# Nanobody variants against a bacterial DUF302 protein

The target is a bacterial DUF302 domain-containing protein.

Target sequence: MSYYFAKTLNVPFDQAVEITIAALKQRGFGVLTRIDVKSTLKEKLDVEFRPYVILGACNPRMAHQALQAEDKIGTMLPCNVIVQELDGKSEVAAVDPVASMQAIDNDTLTAIAMKVRDELKATIQSL

Starting nanobody, numbered sequentially rather than by an antibody scheme: EVQLVESGGGLVQAGGSLRLSCAASGFSVSSYPMDWYRQAPGKQRVVVASIFIAGMTAYSNSVKGRFTISRDNAKNTVYLQMNSLKPEDTAVYYCAADYGEIYERELEYYWGQGTQVTVSS

Every structure here is predicted, and every outcome comes from comparing computed interfaces, not from measurement.

## Trial 1: p.Arg105Tyr

Q: Arg105, in the binder's CDR3 loop, forms a salt bridge with Glu91 on a target strand. Which tag does the prediction give p.Arg105Tyr against the starting design: better, worse or tie?

A: Worse, so the starting design remains the running best. The variant cannot be placed on the target with confidence. Tyrosine is neutral and stiffer than arginine, and the likely cost is the lost charge pairing with Glu91.

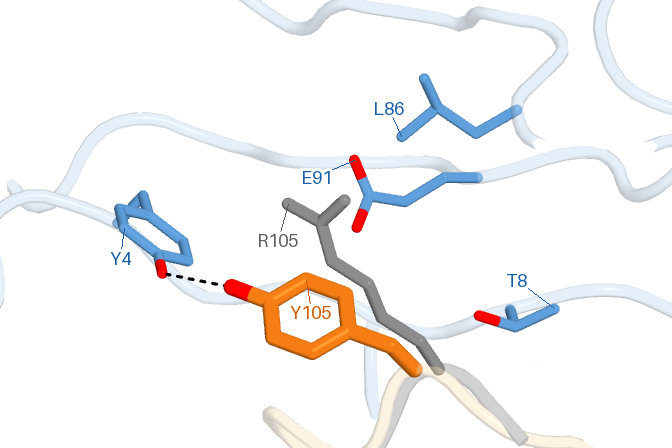
Binder mutation p.Arg105Tyr, with the old side chain in gray, the new one in orange, and target Tyr4, Thr8, Leu86 and Glu91 in blue. In every panel, a dashed line is a polar contact in that particular model; the description keeps to bonds found in a majority of the models.

## Trial 2: p.Tyr59Ser and p.Ile102Met

Q: Binder Tyr59, in CDR2, hydrogen-bonds through its backbone to target Gln15, while Ile102, in CDR3, rests against target Ile124. What do p.Tyr59Ser and p.Ile102Met together do to complex formation?

A: Complex formation is predicted to be favoured, and both mutations carry forward. Ser59 keeps the backbone bond. Met102 still meets Ile124 and also reaches target Phe5, Lys121 and Gln125. Its longer, flexible side chain may fill the space between strand and helix more fully, but neither mutation is tested alone, so the credit belongs to the pair.

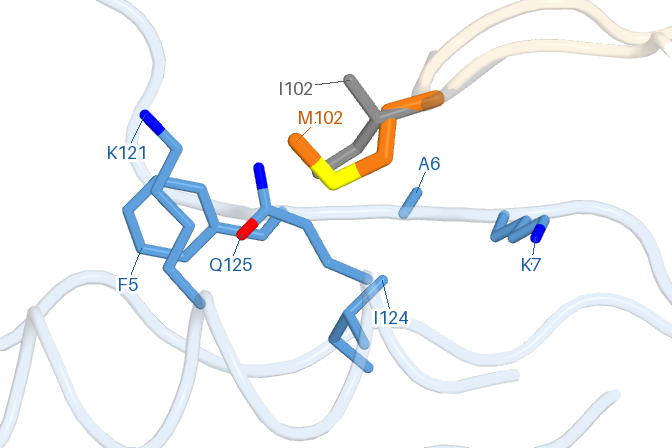
Binder mutation p.Ile102Met among target Phe5, Lys121, Ile124 and Gln125.

## Trial 3: p.Met102Gln

Q: Binder Met102 now lies against target Phe5, Lys121, Ile124 and Gln125. Would p.Met102Gln be a gain or a loss for binding?

A: A large predicted loss, and methionine stays. No dependable arrangement of the complex emerges. Glutamine has about the same reach but ends in a polar amide, which probably pays a price for giving up water beside the nonpolar Phe5 and Ile124.

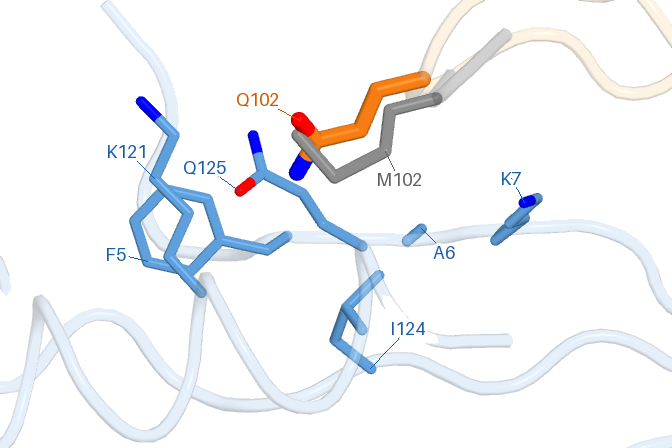
Binder mutation p.Met102Gln with target Phe5, Lys121, Ile124 and Gln125.

## Trial 4: p.Ala54Ser

Q: Ala54, in the binder's CDR2, sits against target Ser126, and their backbones share a hydrogen bond. Where does p.Ala54Ser stand relative to the running best?

A: Far behind in predicted binding, so alanine is kept. The binder's position on the target becomes uncertain. Serine adds only a hydroxyl, but where backbones approach this closely there may be neither room nor a bonding partner for it.

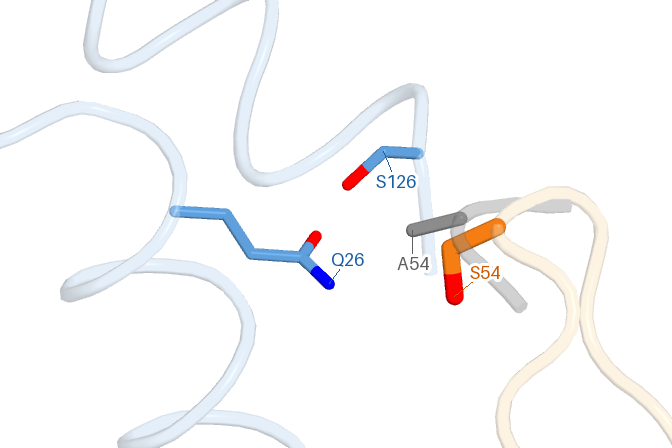
Binder mutation p.Ala54Ser beside target Gln26 and Ser126.

## Trial 5: p.Tyr103Phe

Q: Tyr103, in the binder's CDR3, lies against target Tyr4 and Phe5, hydrogen-bonds to the backbone of Tyr4, and pairs its own backbone with that of target Ala6. Is p.Tyr103Phe better, worse or a tie?

A: Worse in the prediction, and tyrosine remains. Phe103 preserves the ring contacts and the backbone pairing, but the bond to Tyr4 is gone. Since the residues differ only by a hydroxyl, that bond is the likely source of tyrosine's advantage.

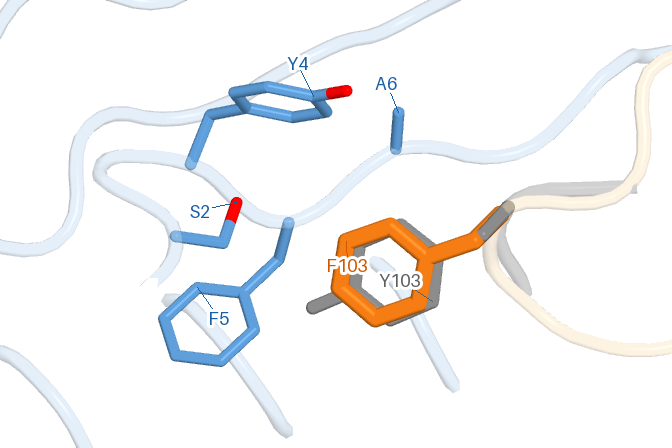
Binder mutation p.Tyr103Phe alongside target Ser2, Tyr4, Phe5 and Ala6.

## Trial 6: p.Phe52Val

Q: Phe52, in the binder's CDR2, touches a hydrophobic patch made of target Leu9, Val11, Ile19 and Leu127. How does p.Phe52Val affect complex formation?

A: It is predicted to be favoured, and Val52 joins the running best. Valine touches only Ile19 and Leu127. Elsewhere, binder Ala58 comes into contact with target Val11, and binder Glu106 loses its salt bridge to target Lys89. The smaller side chain may let CDR2 settle more comfortably against the target, even though it covers less of the patch itself.

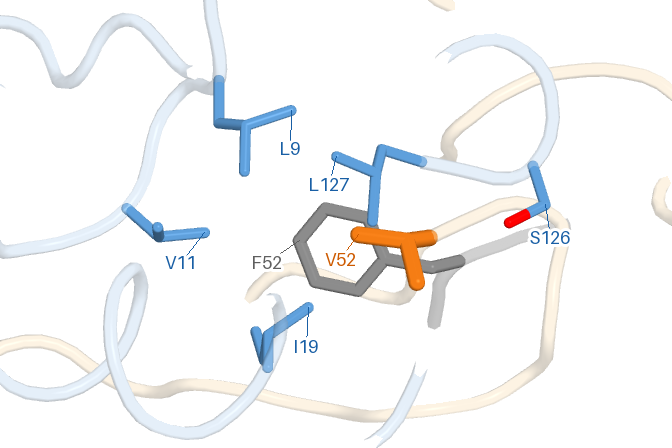
Binder mutation p.Phe52Val facing target Leu9, Val11, Ile19 and Leu127.

## Trial 7: p.Tyr103Phe and p.Arg105Trp

Q: Binder Tyr103 still engages target Tyr4, Phe5 and Ala6, whereas binder Arg105 now only grazes target Thr8, Leu86 and Glu91. Would p.Tyr103Phe with p.Arg105Trp be a gain or a loss?

A: A large loss in predicted binding, and neither is kept. The modelled complex is too uncertain to show new contacts. Removing the hydroxyl is already unfavourable in trial 5, and trading a positive charge for a bulky ring may add to the harm. The running best has changed in between, however, so the shares cannot be separated.

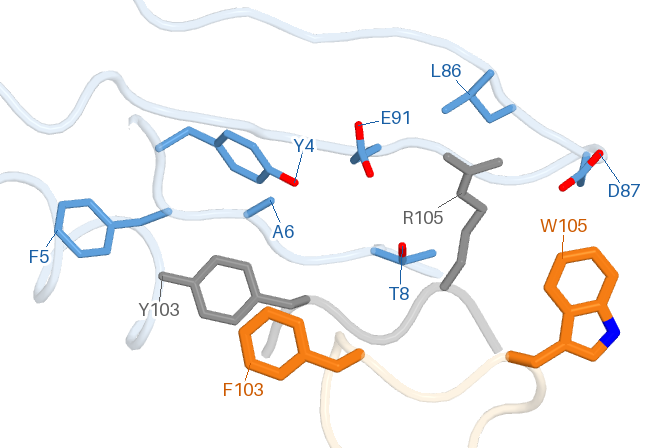
Binder mutations p.Tyr103Phe and p.Arg105Trp, laid onto the earlier design's pose, with target Tyr4, Phe5, Thr8, Leu86 and Glu91.

## Trial 8: p.Tyr103Trp

Q: Binder Tyr103 uses its ring, hydroxyl and backbone along the target strand from Tyr4 to Ala6. Where does p.Tyr103Trp place the design relative to the running best?

A: Far behind, by the prediction, so Tyr103 stays. No reliable binding geometry is found. Tryptophan is aromatic and can donate a hydrogen bond, but its wider ring and differently placed donor probably fit this strand poorly.

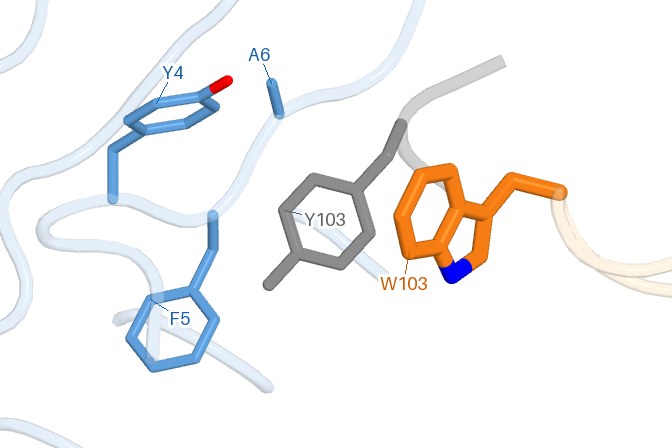
Binder mutation p.Tyr103Trp, overlaid on the earlier design's pose, beside target Tyr4, Phe5 and Ala6.

## Trial 9: p.Val52Leu and p.Tyr109Thr

Q: Binder Val52 touches target Ile19 and Leu127, and Tyr109, in CDR3, hydrogen-bonds to Asn10 in a target loop. Which tag suits p.Val52Leu with p.Tyr109Thr: better, worse or tie?

A: Much worse, as computed, and both are dropped. The binder has no well-defined placement. Leucine might crowd the hydrophobic patch, and threonine might be too short to reach Asn10, but this trial cannot tell those explanations apart.

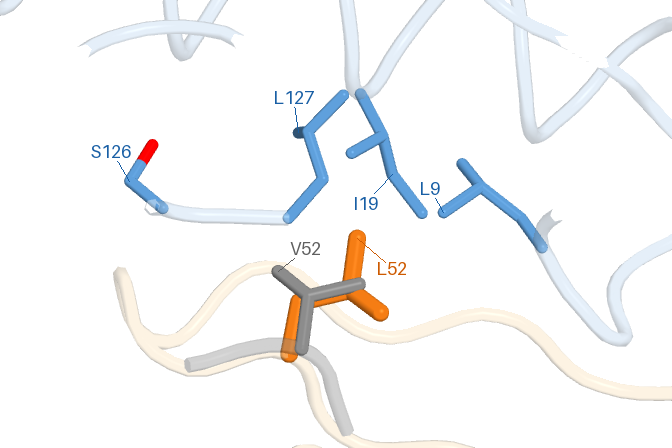
Binder mutation p.Val52Leu, set on the earlier design's pose, with target Leu9, Ile19, Ser126 and Leu127.

## Trial 10: p.Met56Gln

Q: Met56, in the binder's CDR2, lies across Ile19, Ala22 and Ala23 on a target helix. What should p.Met56Gln do to complex formation?

A: Complex formation is predicted to be strongly disfavoured, and Met56 is retained. The structure is too doubtful for its contacts to be read. These target side chains are all nonpolar, so an amide would probably find little to bond with there.

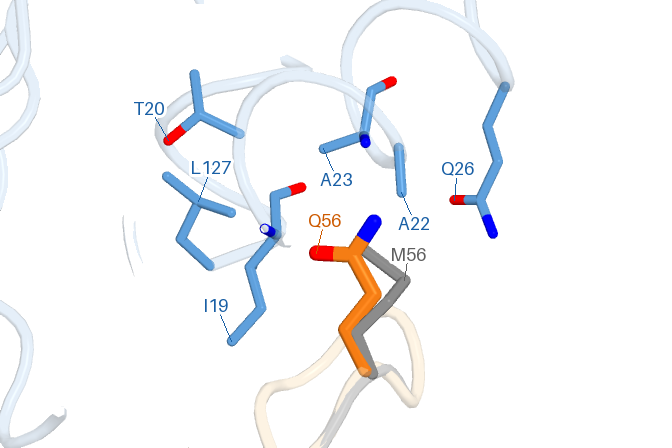
Binder mutation p.Met56Gln, laid onto the earlier design's pose, near target Ile19, Ala22, Ala23 and Gln26.

## Trial 11: p.Met102Val

Q: In the running best, binder Met102 contacts target Phe5, Ala6, Ile124 and Gln125. Is p.Met102Val a gain or a loss for binding?

A: A predicted loss, so methionine stays. Val102 holds on to Ile124 and Gln125 on the helix but misses Phe5 and Ala6 on the strand. The bond from binder Tyr109 to target Asn10 also disappears. Valine is suitably nonpolar, but it appears too short to span this site.

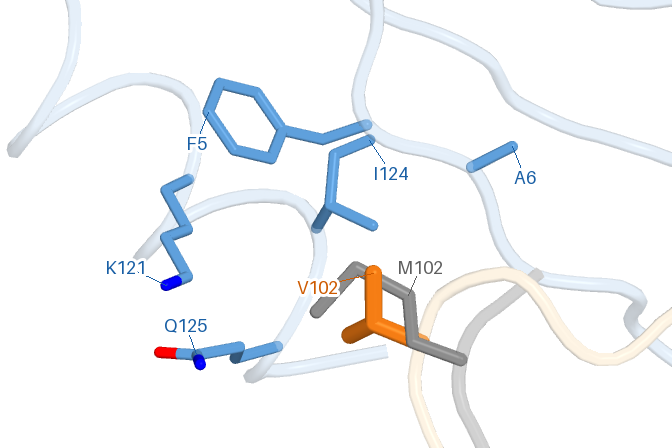
Binder mutation p.Met102Val among target Phe5, Ala6, Ile124 and Gln125.

## Trial 12: p.Ile53Ser

Q: Ile53, in the binder's CDR2, leans on target Ser126 and shares a backbone hydrogen bond with it. Does p.Ile53Ser stand ahead of, behind or level with the running best?

A: Far behind in expected binding, and it is set aside. The prediction offers no trustworthy complex. Serine could in principle make the same backbone bond, which suggests that isoleucine's nonpolar bulk matters, either for covering Ser126 or for holding CDR2 in shape.

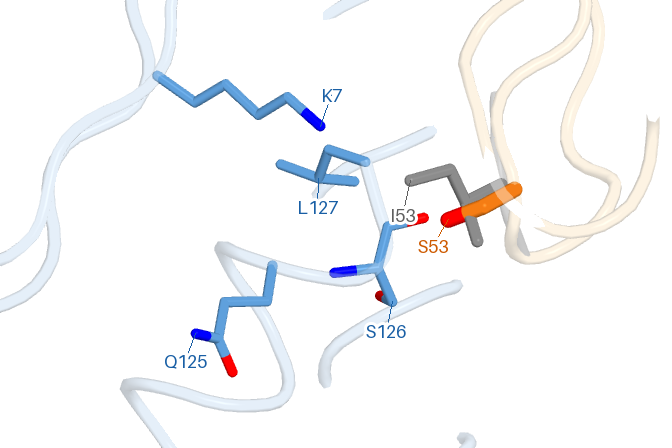
Binder mutation p.Ile53Ser, overlaid on the earlier design's pose, with target Lys7, Gln125, Ser126 and Leu127.

## Trial 13: p.Tyr109Asn

Q: Binder Tyr109 forms a hydrogen bond with target Asn10. Should p.Tyr109Asn be tagged better, worse or tie?

A: Far worse in the prediction, leaving the running best unchanged. How the variant would sit on the target is unresolved. Asparagine can form hydrogen bonds, but it is much shorter than tyrosine and probably cannot put its polar group in the same place.

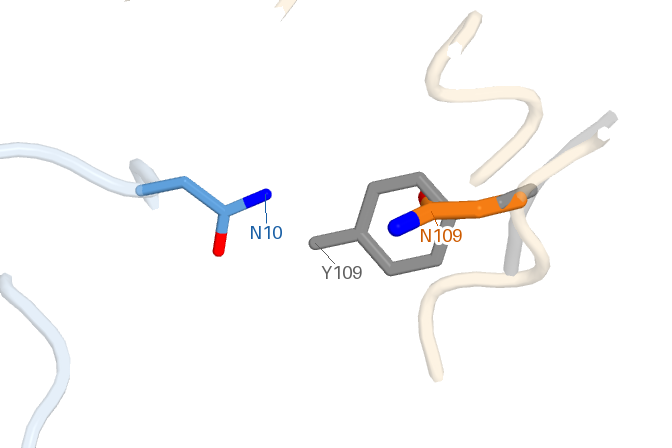
Binder mutation p.Tyr109Asn near target Asn10.

## Trial 14: p.Tyr109Phe

Q: The mutation p.Tyr109Phe changes the same binder residue, the partner of target Asn10, to another aromatic one. What happens to complex formation?

A: It is predicted to be strongly disfavoured, so tyrosine stays. The variant has no convincing docked arrangement. Phenylalanine supplies the ring without the hydroxyl. Taken with trial 13, this suggests that the running best relies on a polar group held at tyrosine's full reach.

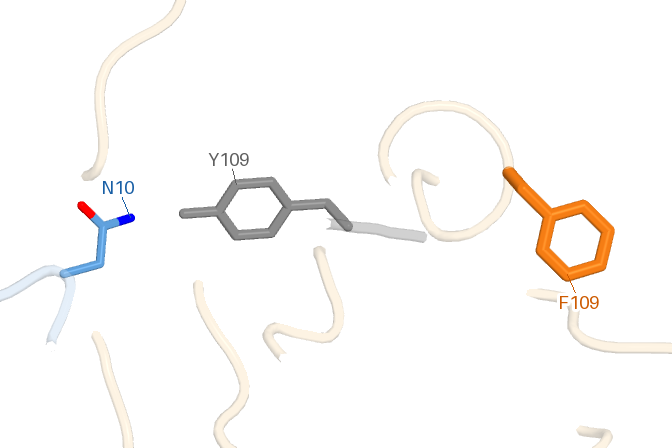
Binder mutation p.Tyr109Phe, set on the earlier design's pose, beside target Asn10.

## Trial 15: p.Met56Leu

Q: Binder Met56 covers target Ile19, Ala22 and Ala23. Would p.Met56Leu count as a gain or a loss for binding?

A: A predicted loss, though milder than with glutamine, and Met56 remains. Leu56 touches the same target residues, so the contacts alone do not explain the drop. Perhaps unbranched methionine follows the helix surface more closely than branched leucine can.

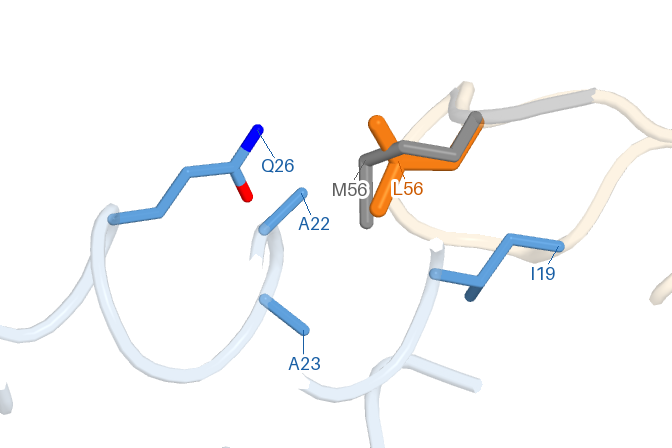
Binder mutation p.Met56Leu with target Ile19, Ala22, Ala23 and Gln26.

## Trial 16: p.Ser59Gln and p.Tyr103Val

Q: Binder Ser59 bonds through its backbone to target Gln15, and binder Tyr103 runs along target Tyr4, Phe5 and Ala6. Where does p.Ser59Gln with p.Tyr103Val stand against the running best?

A: Far behind in computed binding, and neither carries forward. The variant's placement is unreliable. Valine lacks both ring and hydroxyl, which makes it a plausible cause given the other trials at 103, but a contribution from Gln59 cannot be excluded.

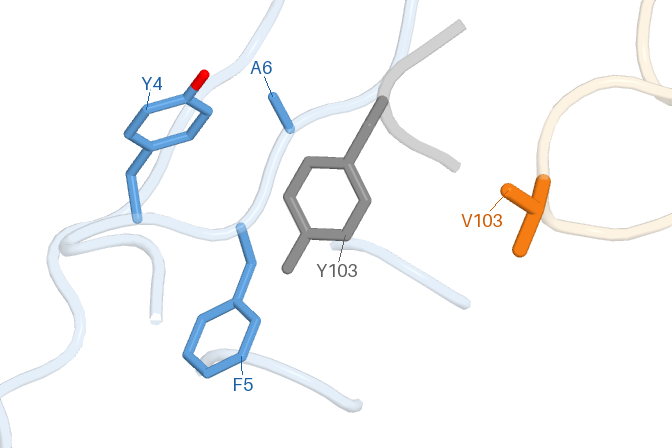
Binder mutation p.Tyr103Val, laid onto the earlier design's pose, with target Tyr4, Phe5 and Ala6.

## Trial 17: p.Gly100Ser

Q: Gly100, in the binder's CDR3, makes no consistent contact with the target. Is p.Gly100Ser better, worse or a tie?

A: Better, as predicted, and it becomes the running best. Ser100 makes no lasting target contact either, but binder Tyr103 now also presses against target Ala6. Serine allows fewer backbone conformations than glycine, so it may act indirectly by steadying the loop.

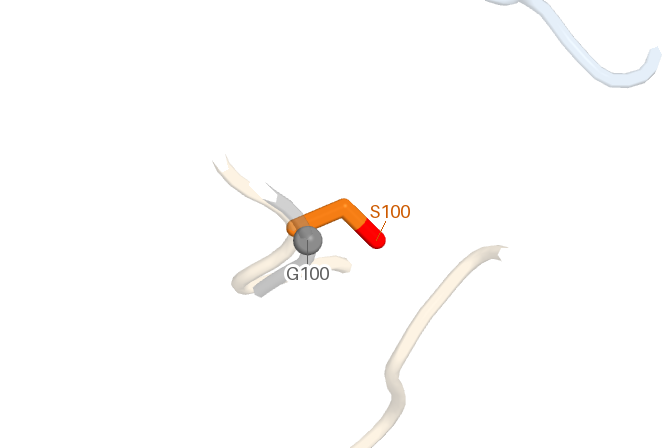
Binder mutation p.Gly100Ser, with no target residue close enough to be drawn.

## What this target wants from a binder

The best design overall carries p.Phe52Val, p.Tyr59Ser, p.Gly100Ser and p.Ile102Met. It ranks far above the start in predicted binding, and its interface is modelled with confidence.

Final sequence: EVQLVESGGGLVQAGGSLRLSCAASGFSVSSYPMDWYRQAPGKQRVVVASIVIAGMTASSNSVKGRFTISRDNAKNTVYLQMNSLKPEDTAVYYCAADYSEMYERELEYYWGQGTQVTVSS

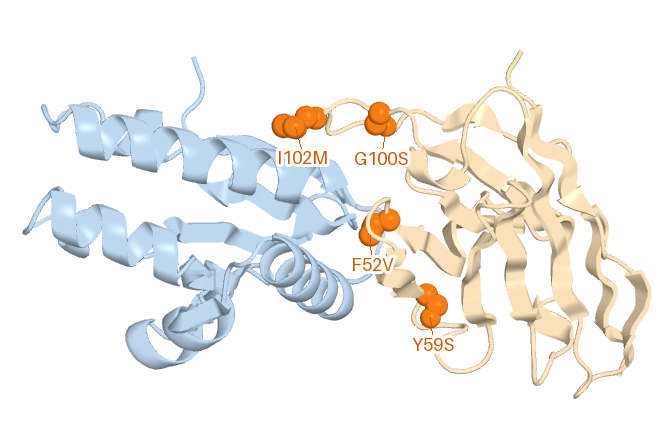
The whole final complex, with the target in pale blue, the binder in pale orange, and side chains that differ from the start as orange spheres.

In the binder's CDR2, the predictions favour nonpolar side chains of particular sizes: compact Val52 against target Ile19 and Leu127, flexible Met56 along the helix bearing Ile19, and Ile53 and small Ala54 at target Ser126. Position 59 bonds to target Gln15 through its backbone, which serine does as well as tyrosine.

In CDR3, they favour long, nonpolar Met102 between target Phe5 and Ile124, Tyr103 with its hydroxyl on the backbone of target Tyr4, and positive Arg105 opposite target Glu91. Serine is preferred to glycine at 100. Tyr109 is worth keeping, since every variant replacing it ranks far lower, although its bond to target Asn10 is not among the final contacts. Binder Tyr37, Val47 and Leu107 do meet Asn10, but their preferences are untested.

The predictions argue against polar replacements at 53, 54, 56 and 102, shorter branched side chains in place of either methionine, aromatic rings at 52 or 105, and giving up the tyrosine hydroxyl at 103 or 109.